Researcher: A tryptophan near the end of the chain marks this site, among loops and a short helical stretch of high-potential iron-sulfur protein isozyme 2 from Ectothiorhodospiraceae.

The target sequence is: MERLSEDDPAAQALEYRHDASSVQHPAYEEGQTCLNCLLYTDASAQDWGPCSVFPGKLVSANGWCTAWVAR

The starting nanobody is: DVQLVESGGGLVQPGGSLRLSCAASGFTSSDYDMGWFRQAPGKEREFIGAIYRSFGMIFYAVSVKGRFTISRDNSKNTLYLQMNSLRPEDTAVYYCAATPFFSFQPKYIDYWGQGTLVTVSS

How do they meet?

Modeller: All structures and binding effects here come from computer models, not measurements. Numbering runs sequentially along each chain, without an antibody scheme.

That tryptophan is target W68. Binder Q105, in CDR3, rests against it and hydrogen-bonds to target Q32 and the A27 backbone. In CDR2, Y52, F55, M57 and F59 cover a greasy target surface including P9, A10, L14 and V53. Framework F47 lies against target L38, L39 and V69.

Researcher: The first candidate changes the binder's F to V at position 55 and F to L at position 101. Does it gain or lose affinity?

Modeller: It gains predicted affinity and becomes the working design. In CDR2, V55 keeps the contact with target A13 but gives up P9. In CDR3, F101 only grazes target H25, whereas L101 makes a backbone hydrogen bond to it. Binder Y108 also gains a hydrogen bond to target E29. These bonds may outweigh the lost packing.

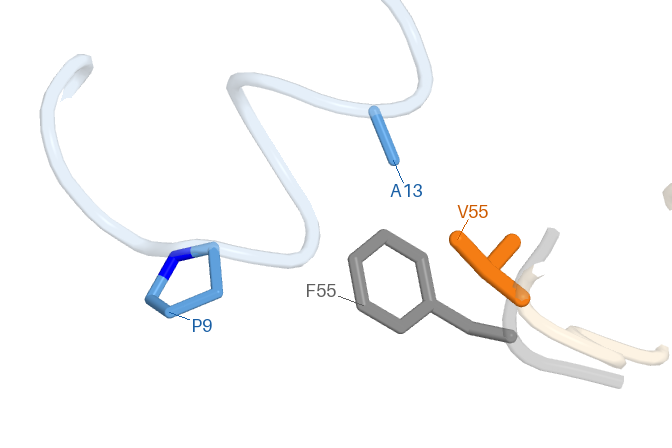
F to V at position 55, with the old side chain gray, the new one orange, and target P9 and A13 blue. Here and below, any dashes link polar atoms that lie close in one sampled model; the description keeps to bonds found in a majority of the models.

Researcher: True or false: with F to K at position 102 and Q to L at position 105, binding falls below the working design's.

Modeller: True, predicted binding is far weaker. In CDR3, F102 lies against target T66 and makes a backbone hydrogen bond to it. The candidate has no reliable placement, but leucine cannot supply Q105's side-chain hydrogen bonds, which may contribute.

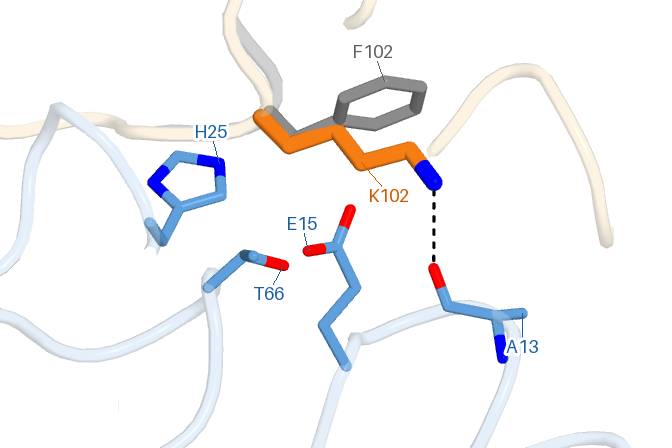
F to K at position 102, with target E15, H25 and T66.

Researcher: Following M to V at position 57 and L to H at position 101, how does binding compare?

Modeller: It is predicted to be much worse. M57 normally touches target A10, L14 and F54, while L101 bonds to target H25. Short, branched valine may lack methionine's reach, though the new contacts are too uncertain to tell.

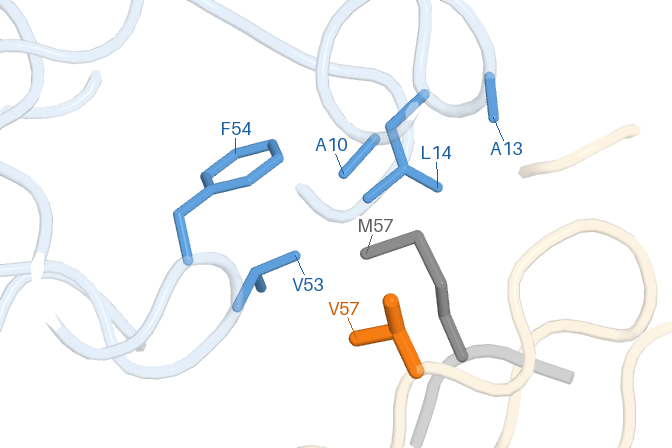
M to V at position 57, with target A10, L14 and F54.

Researcher: Do F to W at position 104 and Y to I at position 108 strengthen or weaken binding?

Modeller: They are predicted to weaken it. Both sit in CDR3, where F104 only brushes target T66 and V69, and Y108 contacts target A27 and E29. No dependable arrangement emerges, so the loss of Y108's flat ring is only a possible cause.

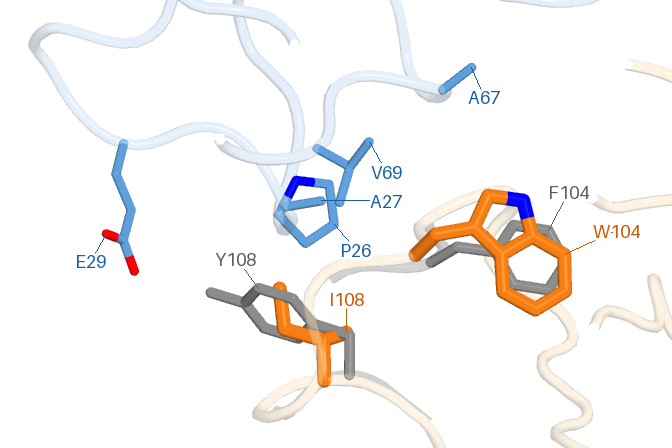
Y to I at position 108 and F to W at position 104, with target A27, E29 and V69.

Researcher: Would you expect F to I at position 59 and F to E at position 102 to destabilise the complex?

Modeller: Yes, it is predicted to be less stable. F59 spans target L39, V53 and A67, but isoleucine reaches only V53. E102 still touches target T66, yet brings a negative charge near target E15. Binder Y52 also loses its bond to the T66 backbone. Thinner packing and repulsion could both contribute.

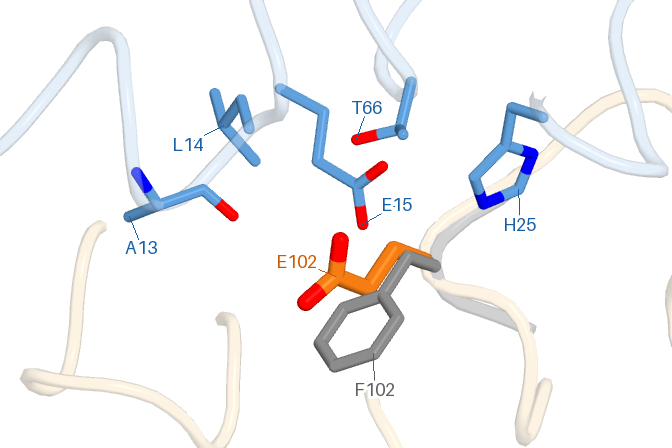
F to E at position 102, with target E15 and T66.

Researcher: Is Y to L at position 52 with Q to A at position 105 worth pursuing?

Modeller: No, modelled binding is far worse. Y52 touches target L14 and hydrogen-bonds to T66, while Q105 bonds to target A27 and Q32. Neither replacement side chain can hydrogen-bond, a plausible cost, although the candidate's position is unresolved.

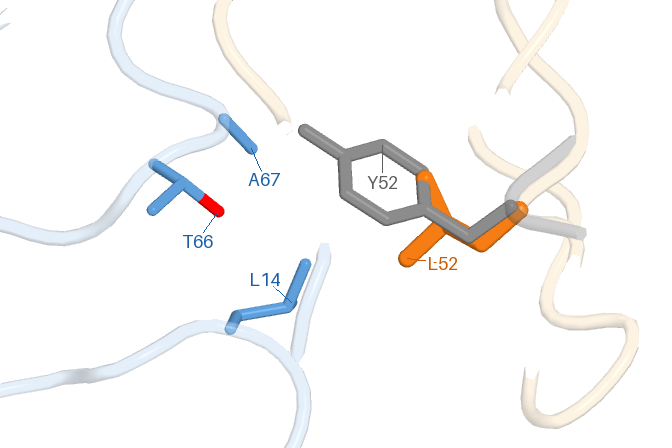
Y to L at position 52, with target L14, T66 and A67.

Researcher: Is affinity gained or lost with M to E at position 57 and Q to I at position 105?

Modeller: A great deal of predicted affinity is lost. Without a trustworthy structure, I can only infer a double mismatch: a charge facing greasy target L14 and F54, and a hydrocarbon where glutamine bonds to target A27 and Q32.

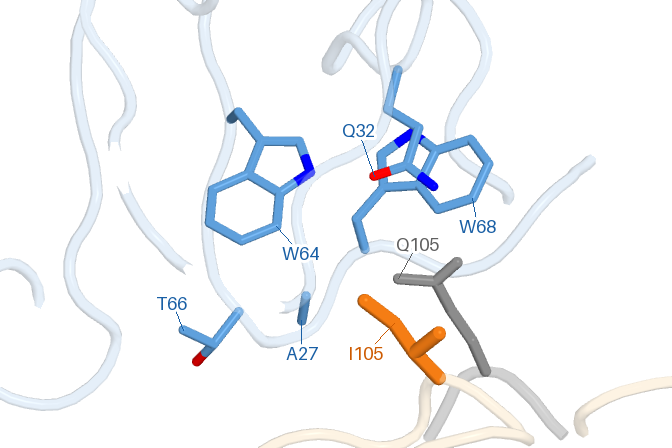
Q to I at position 105, with target A27, Q32 and W68.

Researcher: True or false: M to Y at position 57 with F to I at position 59 binds less well than the working design.

Modeller: True, by a wide predicted margin. The original pair covers a nonpolar target patch including L14, L39, V53 and F54. Tyrosine may crowd it while isoleucine underfills it, but the candidate cannot be placed with confidence.

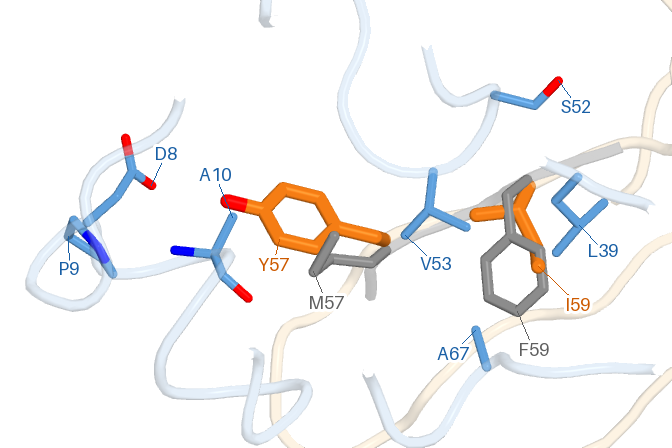
M to Y at position 57 and F to I at position 59, overlaid on the earlier pose with target A10, L39 and V53.

Researcher: After F to L at position 102 and F to H at position 104, how does the binder compare?

Modeller: It is expected to bind worse. L102 still touches target T66 but lacks the backbone hydrogen bond, and H104 stays as peripheral as F104. Binder L101 trades its bond to target H25 for packing, and M57 loses target A10. The cost may be spread across these shifts.

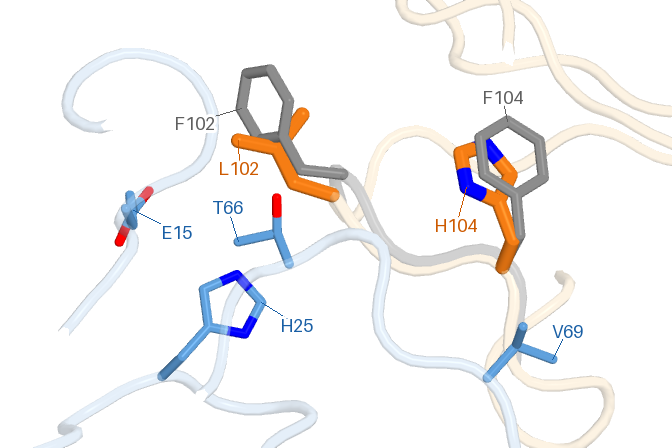
F to L at position 102 and F to H at position 104, with target H25, T66 and V69.

Researcher: Should M to W at position 57 and S to H at position 103 strengthen or weaken binding?

Modeller: They are predicted to weaken it sharply, leaving no clear binding geometry. S103, in CDR3, only skims target A27 and T66, while M57 fits against target A10, L14 and F54. Both replacements are larger, so crowding is possible.

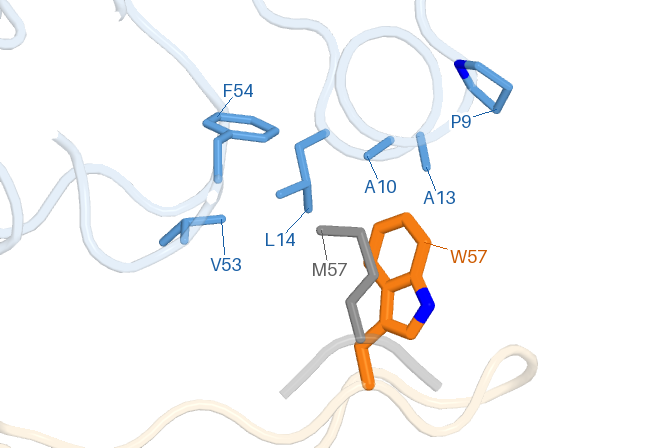
M to W at position 57, with target A10, L14 and F54.

Researcher: Would Y to F at position 52 and S to T at position 103 destabilise the complex?

Modeller: Yes, computed stability falls. F52 lies against target L14 and A67 but, lacking the hydroxyl, loses the hydrogen bonding to T66. T103 makes closer contact with target A27 than serine does, apparently without compensating.

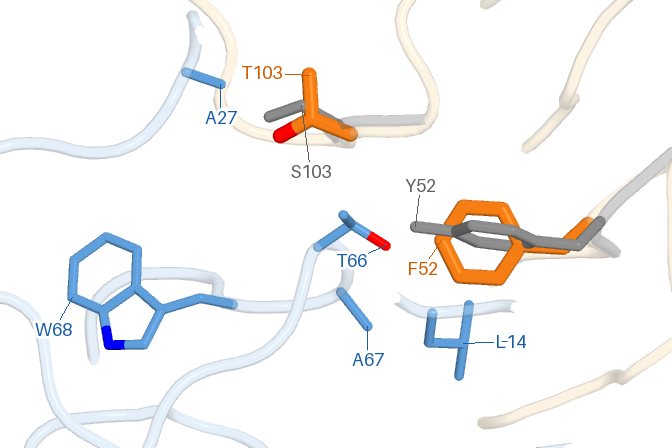
Y to F at position 52 and S to T at position 103, with target L14, A27 and T66.

Researcher: Is S to T at position 103 worth pursuing alongside Q to M at position 105?

Modeller: No, predicted binding is far poorer, and the contacts are uncertain. The previous candidate shares T103 and suffers less, which casts suspicion on M105 without isolating it. Methionine has roughly glutamine's reach but no amide for target A27 and Q32.

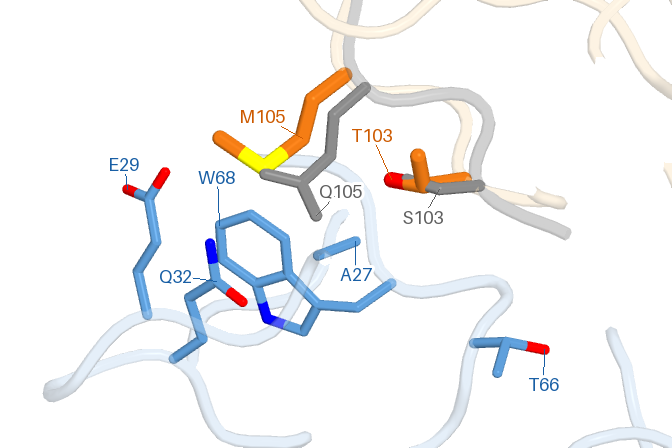
Q to M at position 105 and S to T at position 103, overlaid on the earlier pose with target A27, Q32 and W68.

Researcher: Does M to F at position 57 with S to F at position 103 gain or lose affinity?

Modeller: It loses heavily in predicted affinity. Rigid rings replace a flexible chain beside target L14 and a small serine beside target T66. They may not fit, though there is no convincing structure to confirm that.

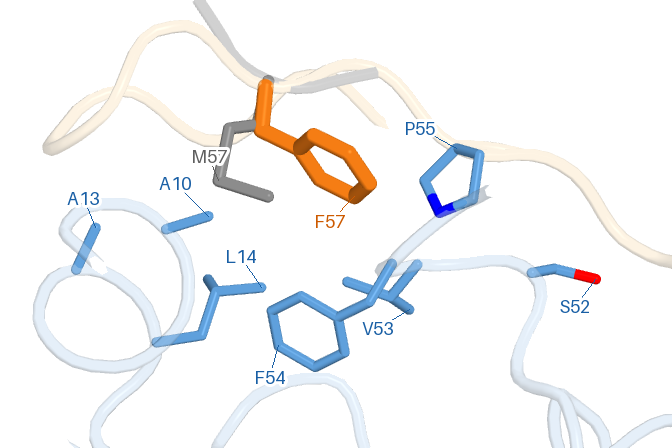
M to F at position 57, overlaid on the earlier pose with target A10, L14 and F54.

Researcher: True or false: V to L at position 55 and F to H at position 102 reduce binding.

Modeller: False, predicted binding improves, and both join the working design. The longer L55 reaches target P9 and A10 instead of A13. H102 keeps a ring against target T66, although its backbone hydrogen bond goes, as does binder Y52's bond to the T66 backbone. Binder Y108 gains one to the target's P26 backbone. Better coverage of the helix may be part of the benefit.

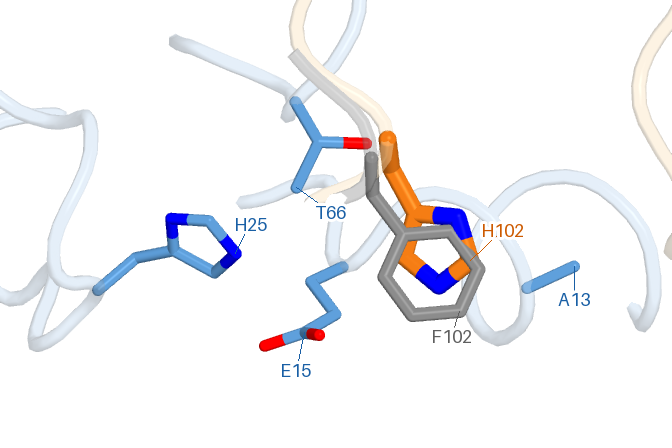
F to H at position 102, with target E15, H25 and T66.

Researcher: Following S to I at position 29 and Y to F at position 108, how does binding compare?

Modeller: It is predicted to be better, so both carry forward. Binder position 29, in CDR1, has no lasting target contact either way. F108 stays against target P26 and A27 while giving up tyrosine's hydrogen bonds to P26 and E29. The hydroxyl seems dispensable, but the contacts do not explain the gain.

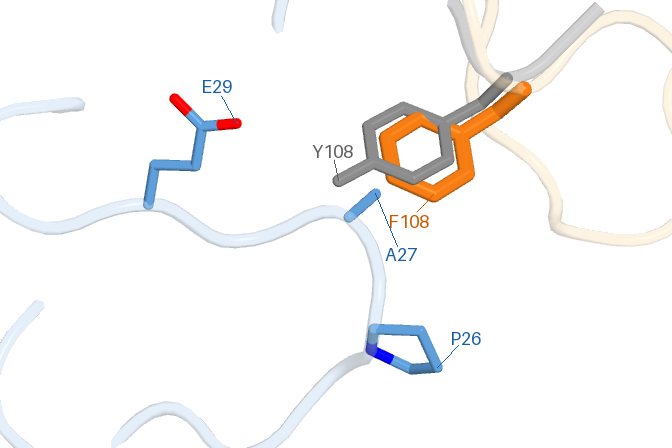
Y to F at position 108, with target P26, A27 and E29.

Researcher: Do M to I at position 57 and Q to R at position 105 strengthen or weaken binding?

Modeller: They are predicted to weaken it greatly. I57 keeps target A10 and L14 but misses F54. R105 retains target A27 and W68, exchanging the Q32 hydrogen bond for a salt bridge with E29. Binder F47 also loses target L38 and L39, suggesting a wider disturbance that the salt bridge cannot repay.

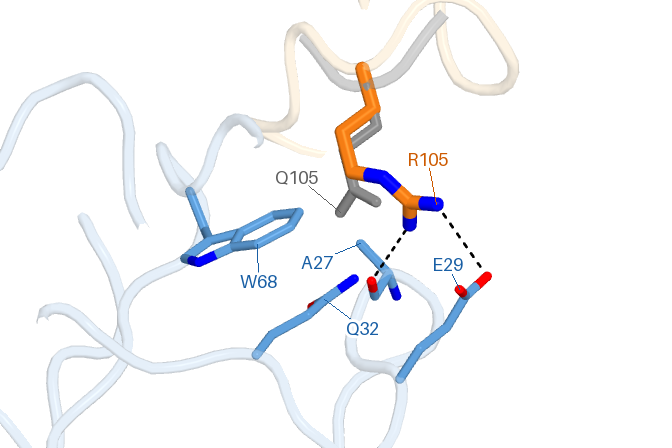
Q to R at position 105, with target E29, Q32 and W68.

Researcher: Would you expect P to R at position 100 and K to D at position 107 to destabilise the complex?

Modeller: No, it is predicted to be more stable, and both CDR3 substitutions enter the working design. Neither P100 nor R100 holds a target contact, and D107 gives up K107's salt bridge with target E29 without replacing it. The contacts leave this improvement unexplained.

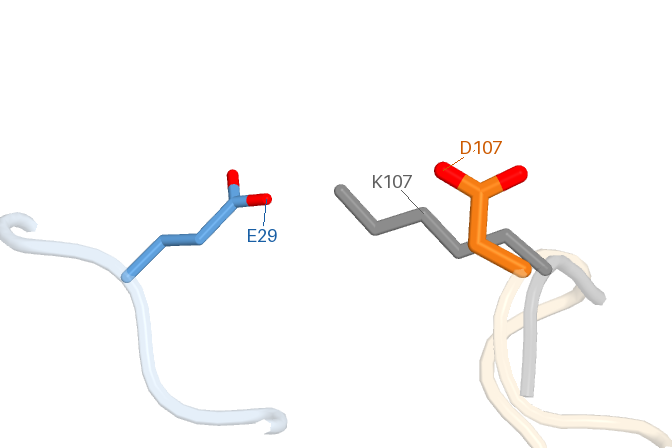
K to D at position 107, with target E29.

Researcher: Is S to G at position 103 with F to R at position 108 worth pursuing?

Modeller: No, expected binding is far weaker, with no reliable placement. Arginine replaces the ring lying on target P26 and A27 with a charged chain. S103 hardly meets the target, but glycine could loosen the loop.

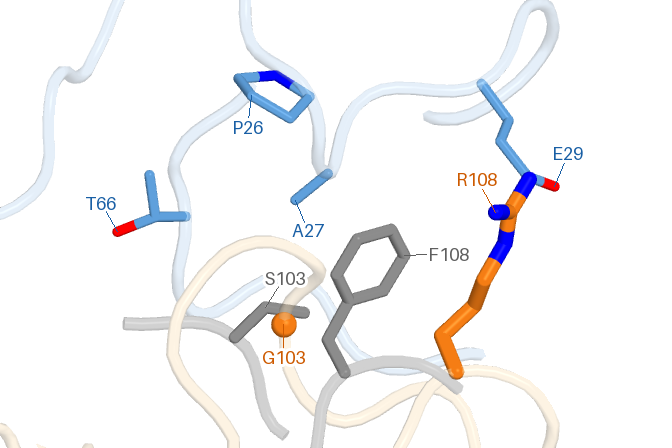
F to R at position 108 and S to G at position 103, with target P26, A27 and T66.

Researcher: Is affinity gained or lost with Y to M at position 52 and S to N at position 103?

Modeller: Predicted affinity drops steeply. M52 touches target L14, as Y52 does. N103 improves on serine's glancing contacts, meeting target A27 and bonding to the T66 backbone, and binder H102 gains a backbone bond to T66. These contacts do not account for the loss; extra hydrogen bonds need not mean a better design.

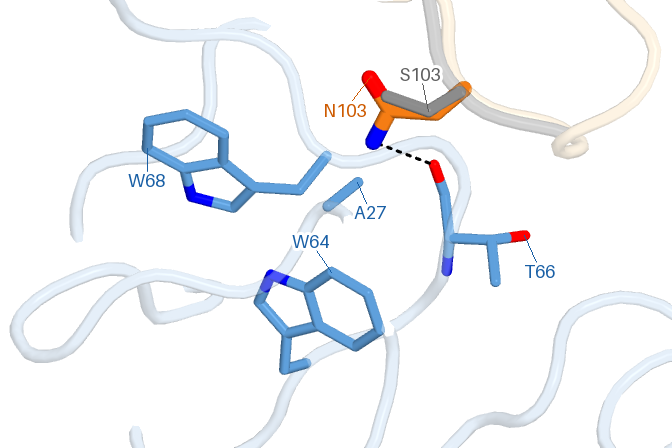
S to N at position 103, with target A27, T66 and W68.

Researcher: Which design ranks highest overall?

Modeller: The working design carrying I29, L55, R100, L101, H102, D107 and F108. It is predicted to bind far better than the start, with a confidently modelled interface.

Its sequence is: DVQLVESGGGLVQPGGSLRLSCAASGFTISDYDMGWFRQAPGKEREFIGAIYRSLGMIFYAVSVKGRFTISRDNSKNTLYLQMNSLRPEDTAVYYCAATRLHSFQPDFIDYWGQGTLVTVSS

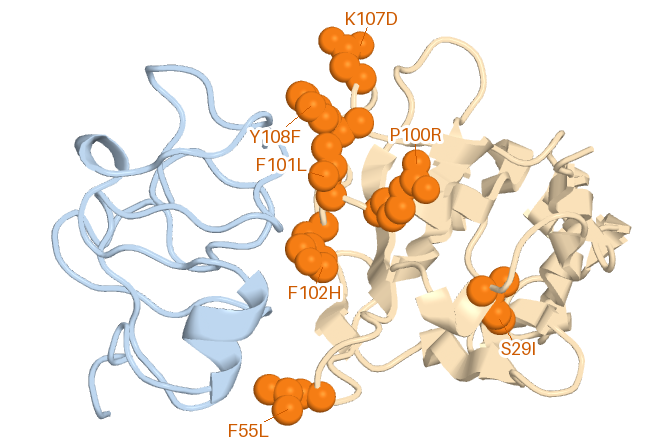
The whole final complex, target pale blue and binder pale orange, with side chains that differ from the start as orange spheres.

Researcher: What does this target want from a binder?

Modeller: The predictions favor glutamine at binder position 105, bonding to target A27 and Q32 beside W68, and flexible, nonpolar methionine at 57, spanning target A10, L14 and F54. Every candidate replacing either fares far worse, although paired substitutions leave individual effects uncertain.

Around these, they favor aromatic F47, Y52 and F59 on the greasy surface, with L55 against the target's helix. Framework Y60 and V62 meet target S52 and T41, though no framework position is varied. In CDR3, they favor L101 by target H25, a ring such as H102 on target T66, small S103, and F108 on target P26 and A27.

They argue against shortening or enlarging the side chain at 57, removing the amide at 105, replacing tyrosine at 52, losing the rings at 59 and 108, or placing an acid near target E15. A salt bridge to target E29 appears unnecessary.